# Shaping a minibinder against EthD

The target is ethyl tert-butyl ether degradation protein EthD, from Novosphingobium.

Target sequence: MVKMRMIALTTPKPGREQEFHDWYNNCHLPELVNQFGFTQASRWELVAKLMGSDTNPYLAIYEWEAEDPMAFLGQMGEAAQSGKLTQSDAQDFGTCYTAVFQALGEPVLPS

Starting binder sequence: SREKAYESIERMKEKGFKEAYEILKEVLDGYDENESILEVSEKIQKKYRESASKKIDPFLFAALAAEFLYSLKQ

Modelled complex:
């Protein structure tokens, strides 16, 4: 089993921040976890940009384990086509970022 | 393969995902067999951001694109 992460960097539309958060918390995150085979998901807010030019104020991290990381890409499409996702236009569609990563090794812990 | 990818986007169209179909069809039409999955995904992202009818939710589109990329490998 390979440990997997998907990240989503998102930006709410101006003036629609609460609508965006309500949709994400009550619909989007639960629906993705329940329908896509993620084992858990969490949301995070940007505190500081330390290095780099641009990023989004909100991060979601989706976690799972897979025997075949590439086959999961097909599963995502099949799940999305089920038609069970609640949609929202409260986020800026032009600045979102999402990507899938696999673990390179075990976590490094402090000595 | 191109054939598996074509079948994939045709199913998306039949299920009502016309915007995703149109974007992915353009990418498939220009697909070079020597392109890596990462190179193709870059083209997909560019076309999504350039689309005049960008009404499809970005995650929904990303999930459909993921299936398309997988199908190209098959």
């Amino acid at each position: 089993m390979v440990k997997m992460r998907m990240i989503a960097l998102t930006t709410p539309k101006p003036g629609r921040e609460q609508e965006f958060h309500d949709w994400y918390n009550n619909c989007h995150l639960p629906e993705l976890v329940n329908q896509f085979g993620f084992t858990q998901a969490s949301r995070w807010e940007l505190v500081a940009k330390l290095m780099g030019s641009d990023t989004n104020p909100y991060l979601a991290i989706y976690e799972w384990e897979a025997e075949d990381p590439m086959a999961f890409l097909g599963q995502m499409g099949e799940a999305a086509q089920s038609g069970k996702l609640t949609q929202s236009d409260a986020q800026d569609f032009g600045t979102c970022y999402t990507a899938v990563f696999q673990a390179l090794g075990e976590p490094v812990l402090p000595s | 393969s191109r054939e598996k990818a074509y079948e994939s986007i045709e199913r998306m169209k039949e299920k009502g995902f016309k915007e995703a179909y149109e974007i992915l069809k353009e990418v498939l039409d220009g697909y070079d067999e020597n392109e890596s999955i990462l190179e193709v995904s870059e083209k997909i992202q560019k076309k999504y951001r350039e689309s005049a009818s960008k009404k499809i939710d970005p995650f929904l589109f990303a999930a459909l694109a993921a299936e398309f990329l997988y199908s190209l490998k098959q």

None of these binders has been made or assayed, so every structure and binding effect here is a computed prediction.

## Y48->R/L60->A/A62->L/Y70->R

What happens if these swaps hit binder Y70, which rests on target M70, A71 and G74, along with binder L60, on target A80, and the binder's lightly engaged Y48 and A62? Predicted affinity decreases sharply, and the starting design remains the parent sequence. No reliable bound arrangement emerges, so contacts cannot explain the loss.

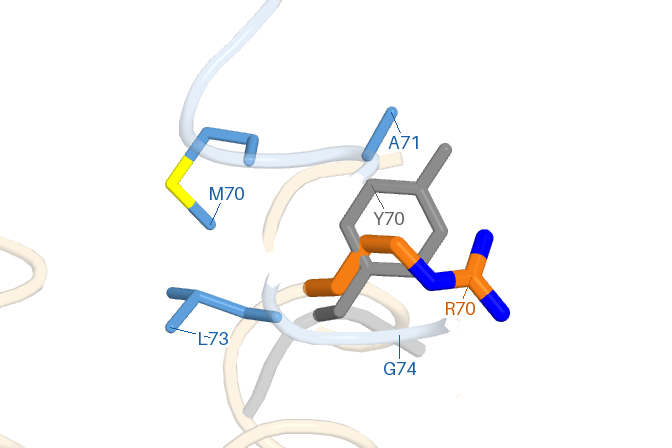
Y70->R near target M70, A71 and G74, with the old side chain gray, the new one orange and target residues blue. The close-ups each come from a single predicted structure, whose polar contacts are dashed; the text goes by what most predictions agree on, which may be fewer bonds.

## R49->P

Binder R49 hydrogen-bonds to the backbone of target G94 and C96, so how does proline fare in its place? Predicted affinity is about unchanged. P49 only grazes target G94, which suggests those bonds contribute little overall.

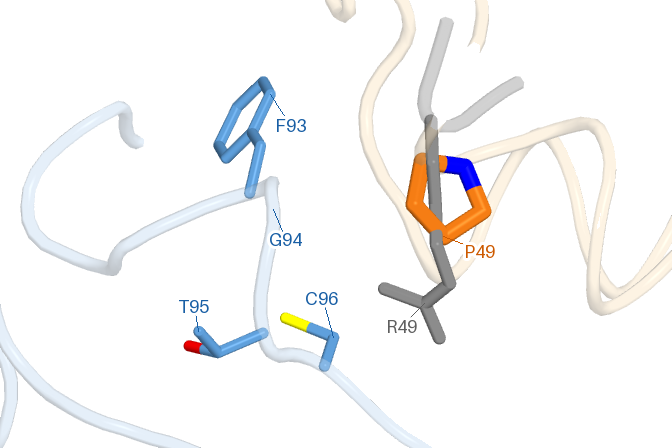
R49->P beside target F93 through C96.

## K54->E/F59->E/A63->W/E67->R

Binder F59 fills a pocket of target M6, H28, L32, F36, M76 and L85. What if it changes together with binder A63 and E67, both against target G77, and the binder's peripheral K54?

The variant is a comparable predicted binder. E59 hydrogen-bonds to target Y24, H28 and Q91, while binder R67 forms a salt bridge with target E78. Binder W63 takes over much of the pocket, plausibly standing in for the lost ring.

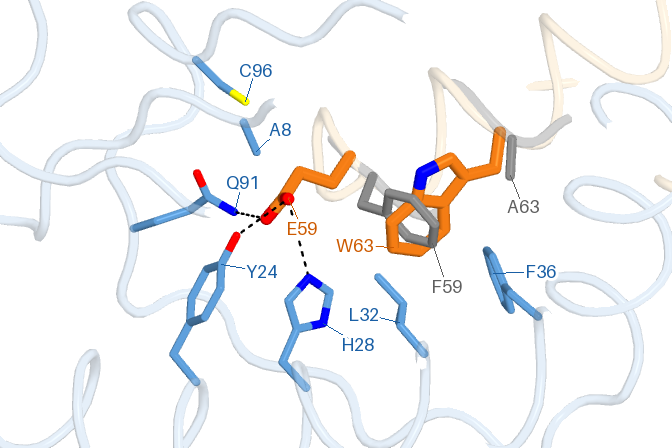
F59->E/A63->W among target Y24, H28, L32, F36 and Q91.

## R49->H/F59->T/Y70->M/K73->Y

What if the pocket-filling F59 shrinks, alongside swaps at the binder's backbone-bonding R49, its Y70 on target M70, and its unengaged K73? Expected binding holds steady. T59 hydrogen-bonds to target H28 and still meets L32, while binder A62 and A63 pick up target T98 and F36, respectively, perhaps compensating.

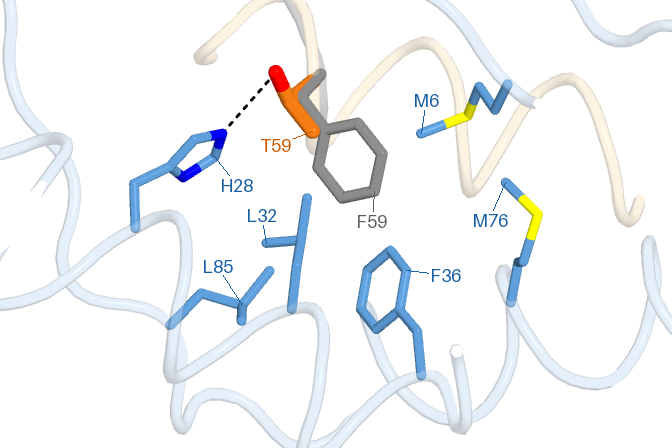
F59->T with target M6, H28, L32 and F36.

## E67->K

Binder E67 lies over target G74 and G77 and hydrogen-bonds to Q81, so does reversing its charge matter? Predicted affinity hardly moves. Binder K67 and R11 both form salt bridges with target E78, but the cost of pulling charges from water may cancel the benefit.

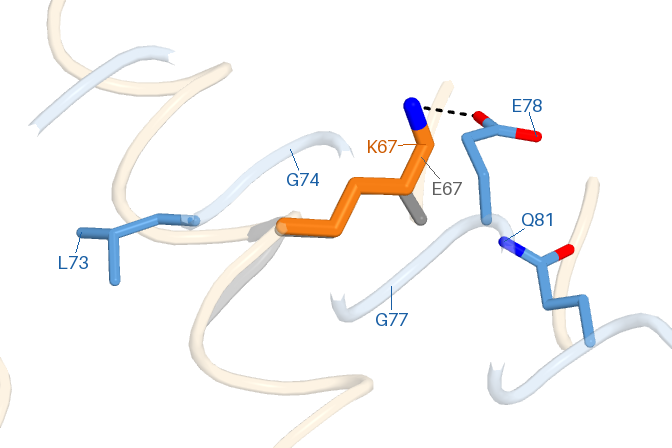
E67->K beside target G74, G77, E78 and Q81.

## K54->I/F59->Y/L64->F/E67->D

How does the binder respond when F59 gains a hydroxyl in the pocket, peripheral K54 changes, and so do L64 and E67, both touching target Q81? It is expected to be a much weaker binder. Y59 shifts toward target W23 and Y24, binder D67 keeps only target G77, and binder K15 and F17 leave target Q81. Backbone hydrogen bonds to the target helix also vanish, suggesting poorer seating, though no single swap can be blamed.

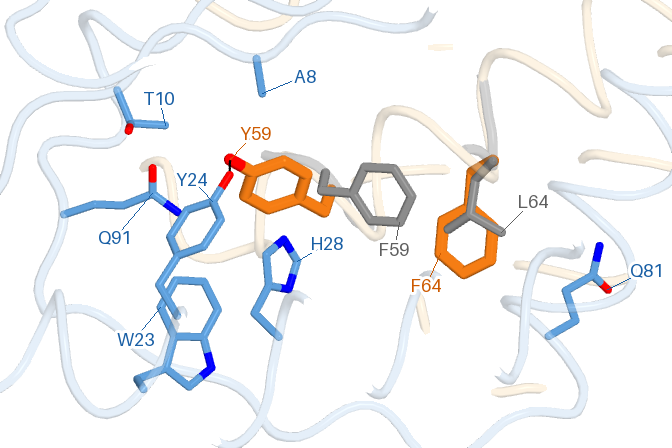
F59->Y/L64->F with target W23, Y24, H28 and Q81.

## K54->E

Binder K54 just brushes target F93 and G94 from a loop, so what does an acid do here alone? Predicted binding stays level. E54 leans on target F93 and pairs with K13, but also approaches the target's D92, so attraction and repulsion may balance.

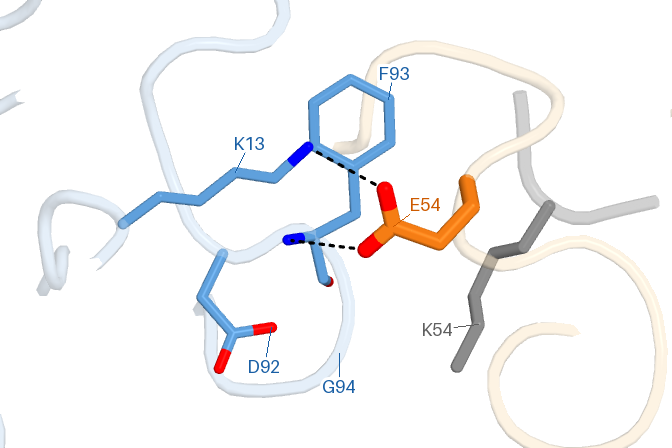
K54->E near target K13, D92 and F93.

## P58->Y

What comes of putting tyrosine where binder P58 meets target F93 and C96? The result is neither a better nor a poorer predicted binder. Y58 keeps those partners and adds target T10, Q91 and T98, so wider contact alone does not forecast a gain.

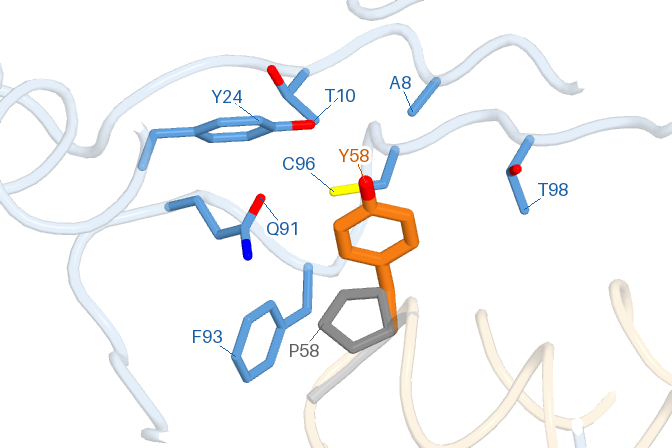
P58->Y among target T10, Q91, F93, C96 and T98.

## A66->T

Binder A66 sits against target L73, so what does a slightly larger side chain do? Predicted affinity decreases steeply. T66 reaches target M76 and hydrogen-bonds to the L73 backbone, but binder E67 loses its own backbone bond to that residue. The branched side chain probably disturbs a close fit between helices.

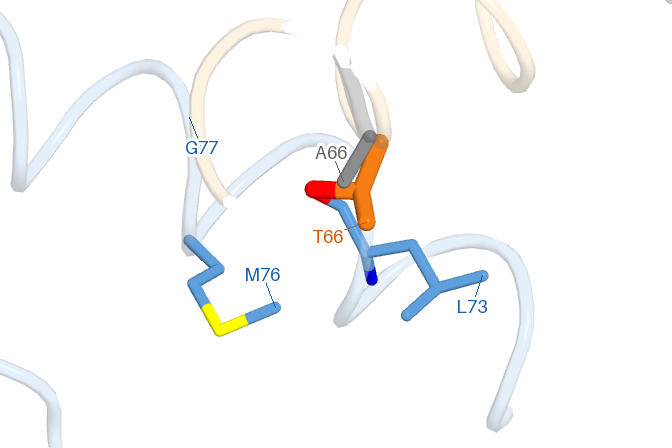
A66->T against target L73, M76 and G77.

## P58->I

And if isoleucine replaces binder P58 against target F93 and C96? This variant is a poorer predicted binder. I58 retains only target C96. Proline and tyrosine both keep target F93, so losing that aromatic partner is the likely cost.

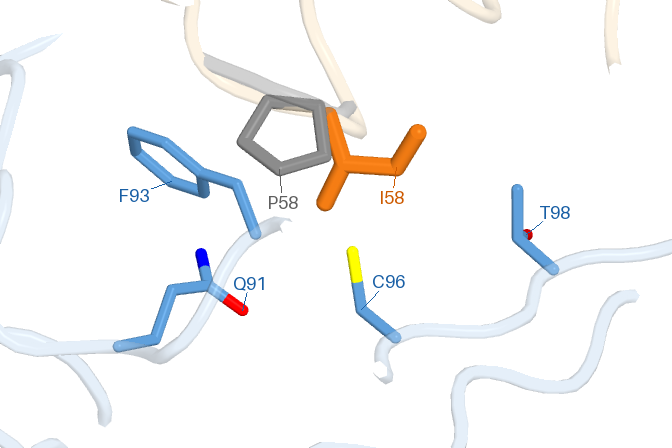
P58->I near target F93 and C96.

## K55->Y/I56->Y/F59->T/A66->I

Binder K55 and I56 skim target F93, while binder F59 occupies the pocket and A66 faces target L73, so what follows from replacing them together? A far weaker binder is expected, with no dependable model of the complex. Isoleucine at 66 is a suspect, being branched like threonine, but this variant does not isolate it.

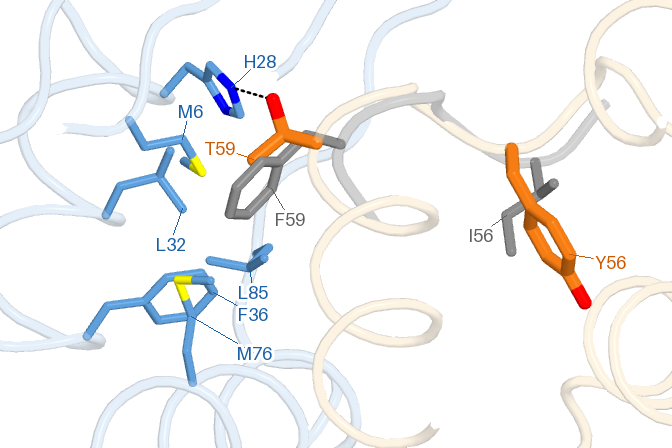
F59->T/I56->Y with target H28, L32, F36 and M76.

## E67->L

What if binder E67, over target G74 and G77, trades its hydrogen bond to target Q81 for a nonpolar side chain? Predicted affinity increases, and this variant replaces the starting design as the parent sequence. L67 covers the same glycines and keeps the backbone bond to target L73. Glycines leave a flat patch on a helix, which leucine can probably cover without the penalty of burying a charge.

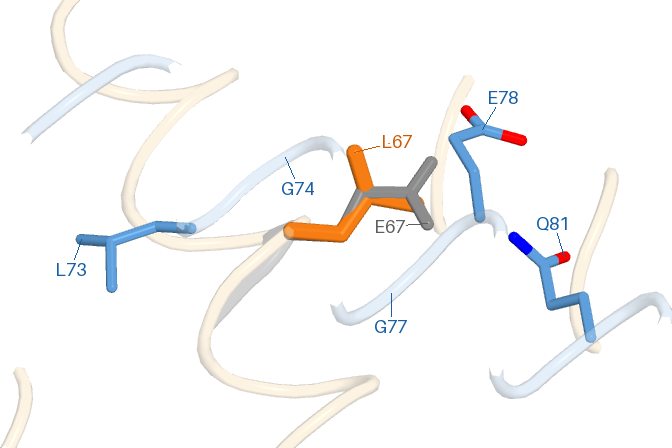
E67->L over target L73, G74 and G77.

## A66->G

With L67 in place, does it matter if binder A66 loses the methyl group touching target L73? Predicted affinity is essentially the same, and alanine stays. G66 makes only glancing contact with target L73 and G74, so the methyl appears dispensable.

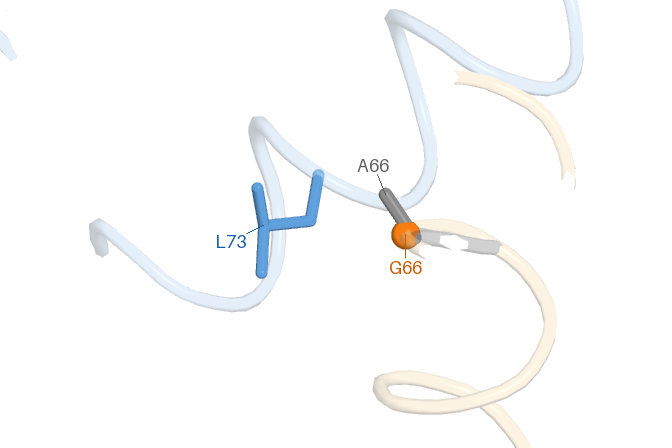
A66->G beside target L73.

## R11->N/F17->I/Y48->F/R49->E

Binder R11 and F17 lie by target Q81, binder Y48 grazes target F93, and binder R49 bonds to the target backbone, so how do these swaps play out? The variant is expected to be a weaker binder. N11 hydrogen-bonds to target Q81, but binder I17 and E49 disengage. Since proline is tolerated at 49, lost arginine bonds seem an insufficient explanation; an acid near backbone carbonyls, or the loss of F17, may contribute.

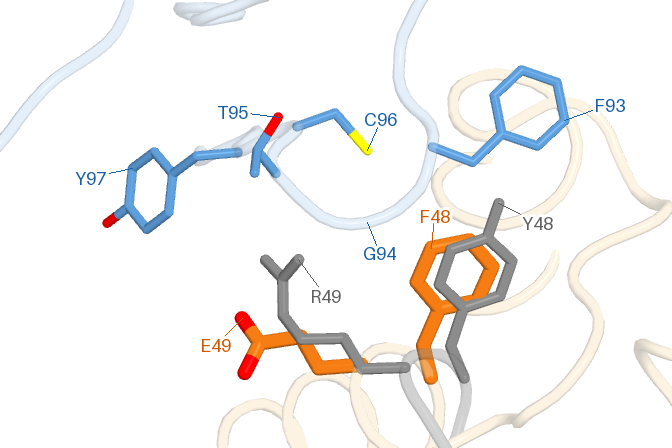
R49->E/Y48->F along target F93 through Y97.

## N34->S/R49->L/L60->V/A66->G

What if the binder's backbone-bonding R49 turns nonpolar, its L60 and A66 shrink beside target A80 and L73, and its noncontacting N34 changes too? The result is a better predicted binder, and all these swaps enter the parent sequence.

L49 rests on target G94, while binder V60 and G66 make only faint contact. Binder Q45, A62 and L67 gain target Y97, T98 and E78, respectively. The helices may be settling closer, though the credit belongs to the combination.

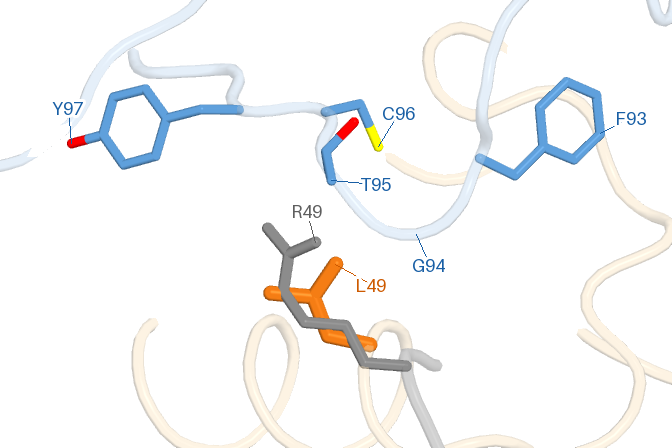
R49->L beside target G94, C96 and Y97.

## I37->L/L49->M/F59->L/A63->Q

Binder I37, L49 and A63 touch target M70, G94 and M76, respectively, so what happens when they change along with the pocket residue F59? Predicted affinity decreases greatly. On the binder, L59 scarcely engages, L37 loosens, M49 lets go, and Q63 lacks the backbone bond to target G77. A vacated pocket with no substitute ring could explain much of this.

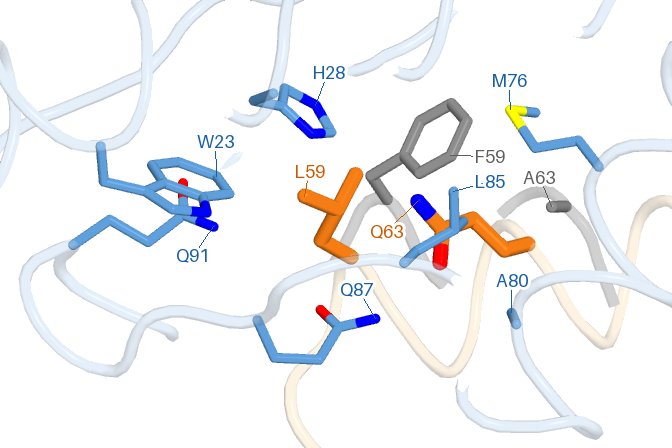
F59->L/A63->Q among target W23, H28, M76 and A80.

## S34->N/S36->T/V60->L/L67->A

What about trimming binder L67, which spans target G74, G77 and E78, while changing the binder's loosely held V60 and noncontacting S34 and S36? This gives a poorer predicted binder. L60 regains target A80, and binder A67 keeps its backbone bond but covers only target G77. Reduced coverage of that patch is the likeliest cause.

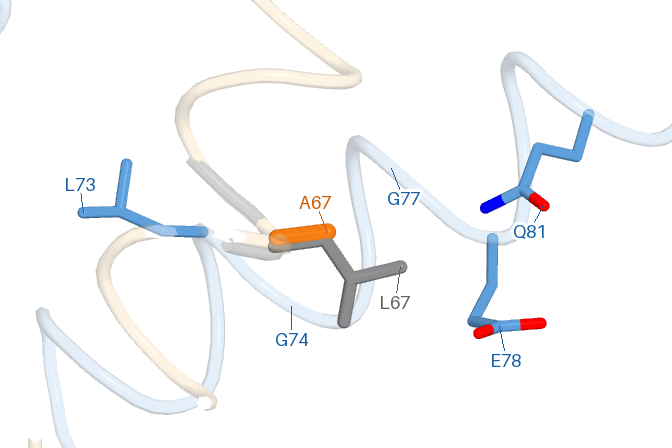
L67->A over target G74, G77 and E78.

## I37->L/V60->T/A63->L/G66->Y

Binder A63 and G66 face target M76 and L73, so what if both grow, with swaps at binder I37, on target M70, and binder V60, near target Q87? A much weaker binder is predicted. Binder L63 reaches target F36, binder Y66 reaches target M6 and V100, and binder T60 hydrogen-bonds to target Q87. Yet the backbone bond to target G77 disappears, and binder F59 and A62 lose target F36 and T98. The added bulk probably props the helix away.

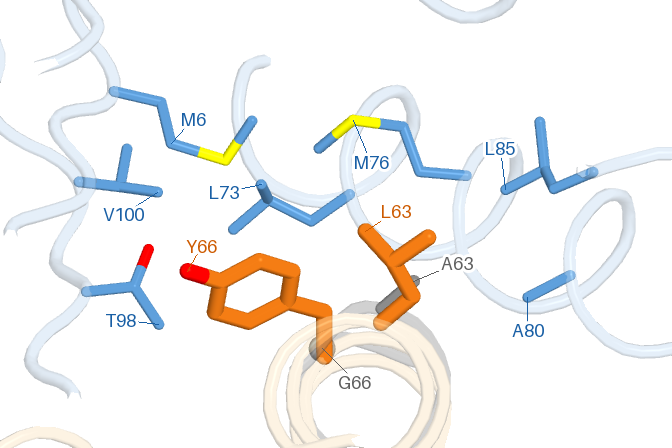
A63->L/G66->Y among target M6, L73, M76 and V100.

## What EthD asks of a binder

The best predicted binder overall carries N34->S/R49->L/L60->V/A66->G/E67->L.

Final sequence: SREKAYESIERMKEKGFKEAYEILKEVLDGYDESESILEVSEKIQKKYLESASKKIDPFVFAALAGLFLYSLKQ

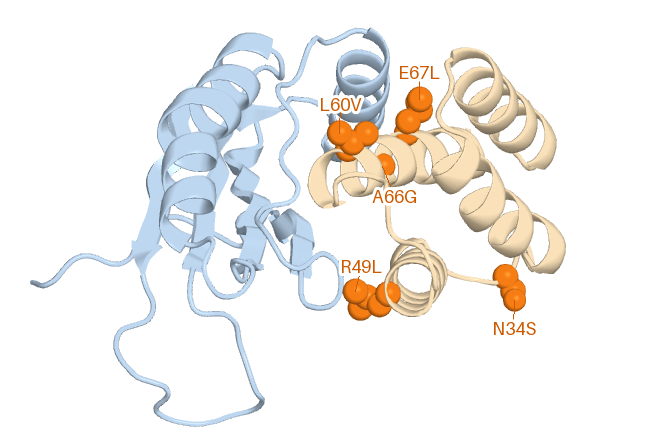
The final complex, with the target pale blue, the binder pale orange and the swapped side chains as orange spheres.

The predictions favor a binder helix lying close against the target's M70 to Q81 stretch, with backbone hydrogen bonds from binder positions 63 and 67. Leucine at 67, covering target G74 and G77, is the one individually demonstrated gain. Binder position 66 does best with alanine or glycine, as every variant with something larger there fares far worse.

Binder F59 fills the largely hydrophobic pocket beside a small A63, although T59, or E59 with W63, is tolerated in combinations. Binder position 58 suits proline or tyrosine, which keep contact with target F93. Around this core, binder Y70 covers target M70, binder K15, F17 and L64 surround target Q81, and binder position 49 can be nonpolar.

The predictions argue against crowding position 66, uncovering the glycine patch, or emptying the pocket without replacement contacts, and they show no clear reward for added salt bridges.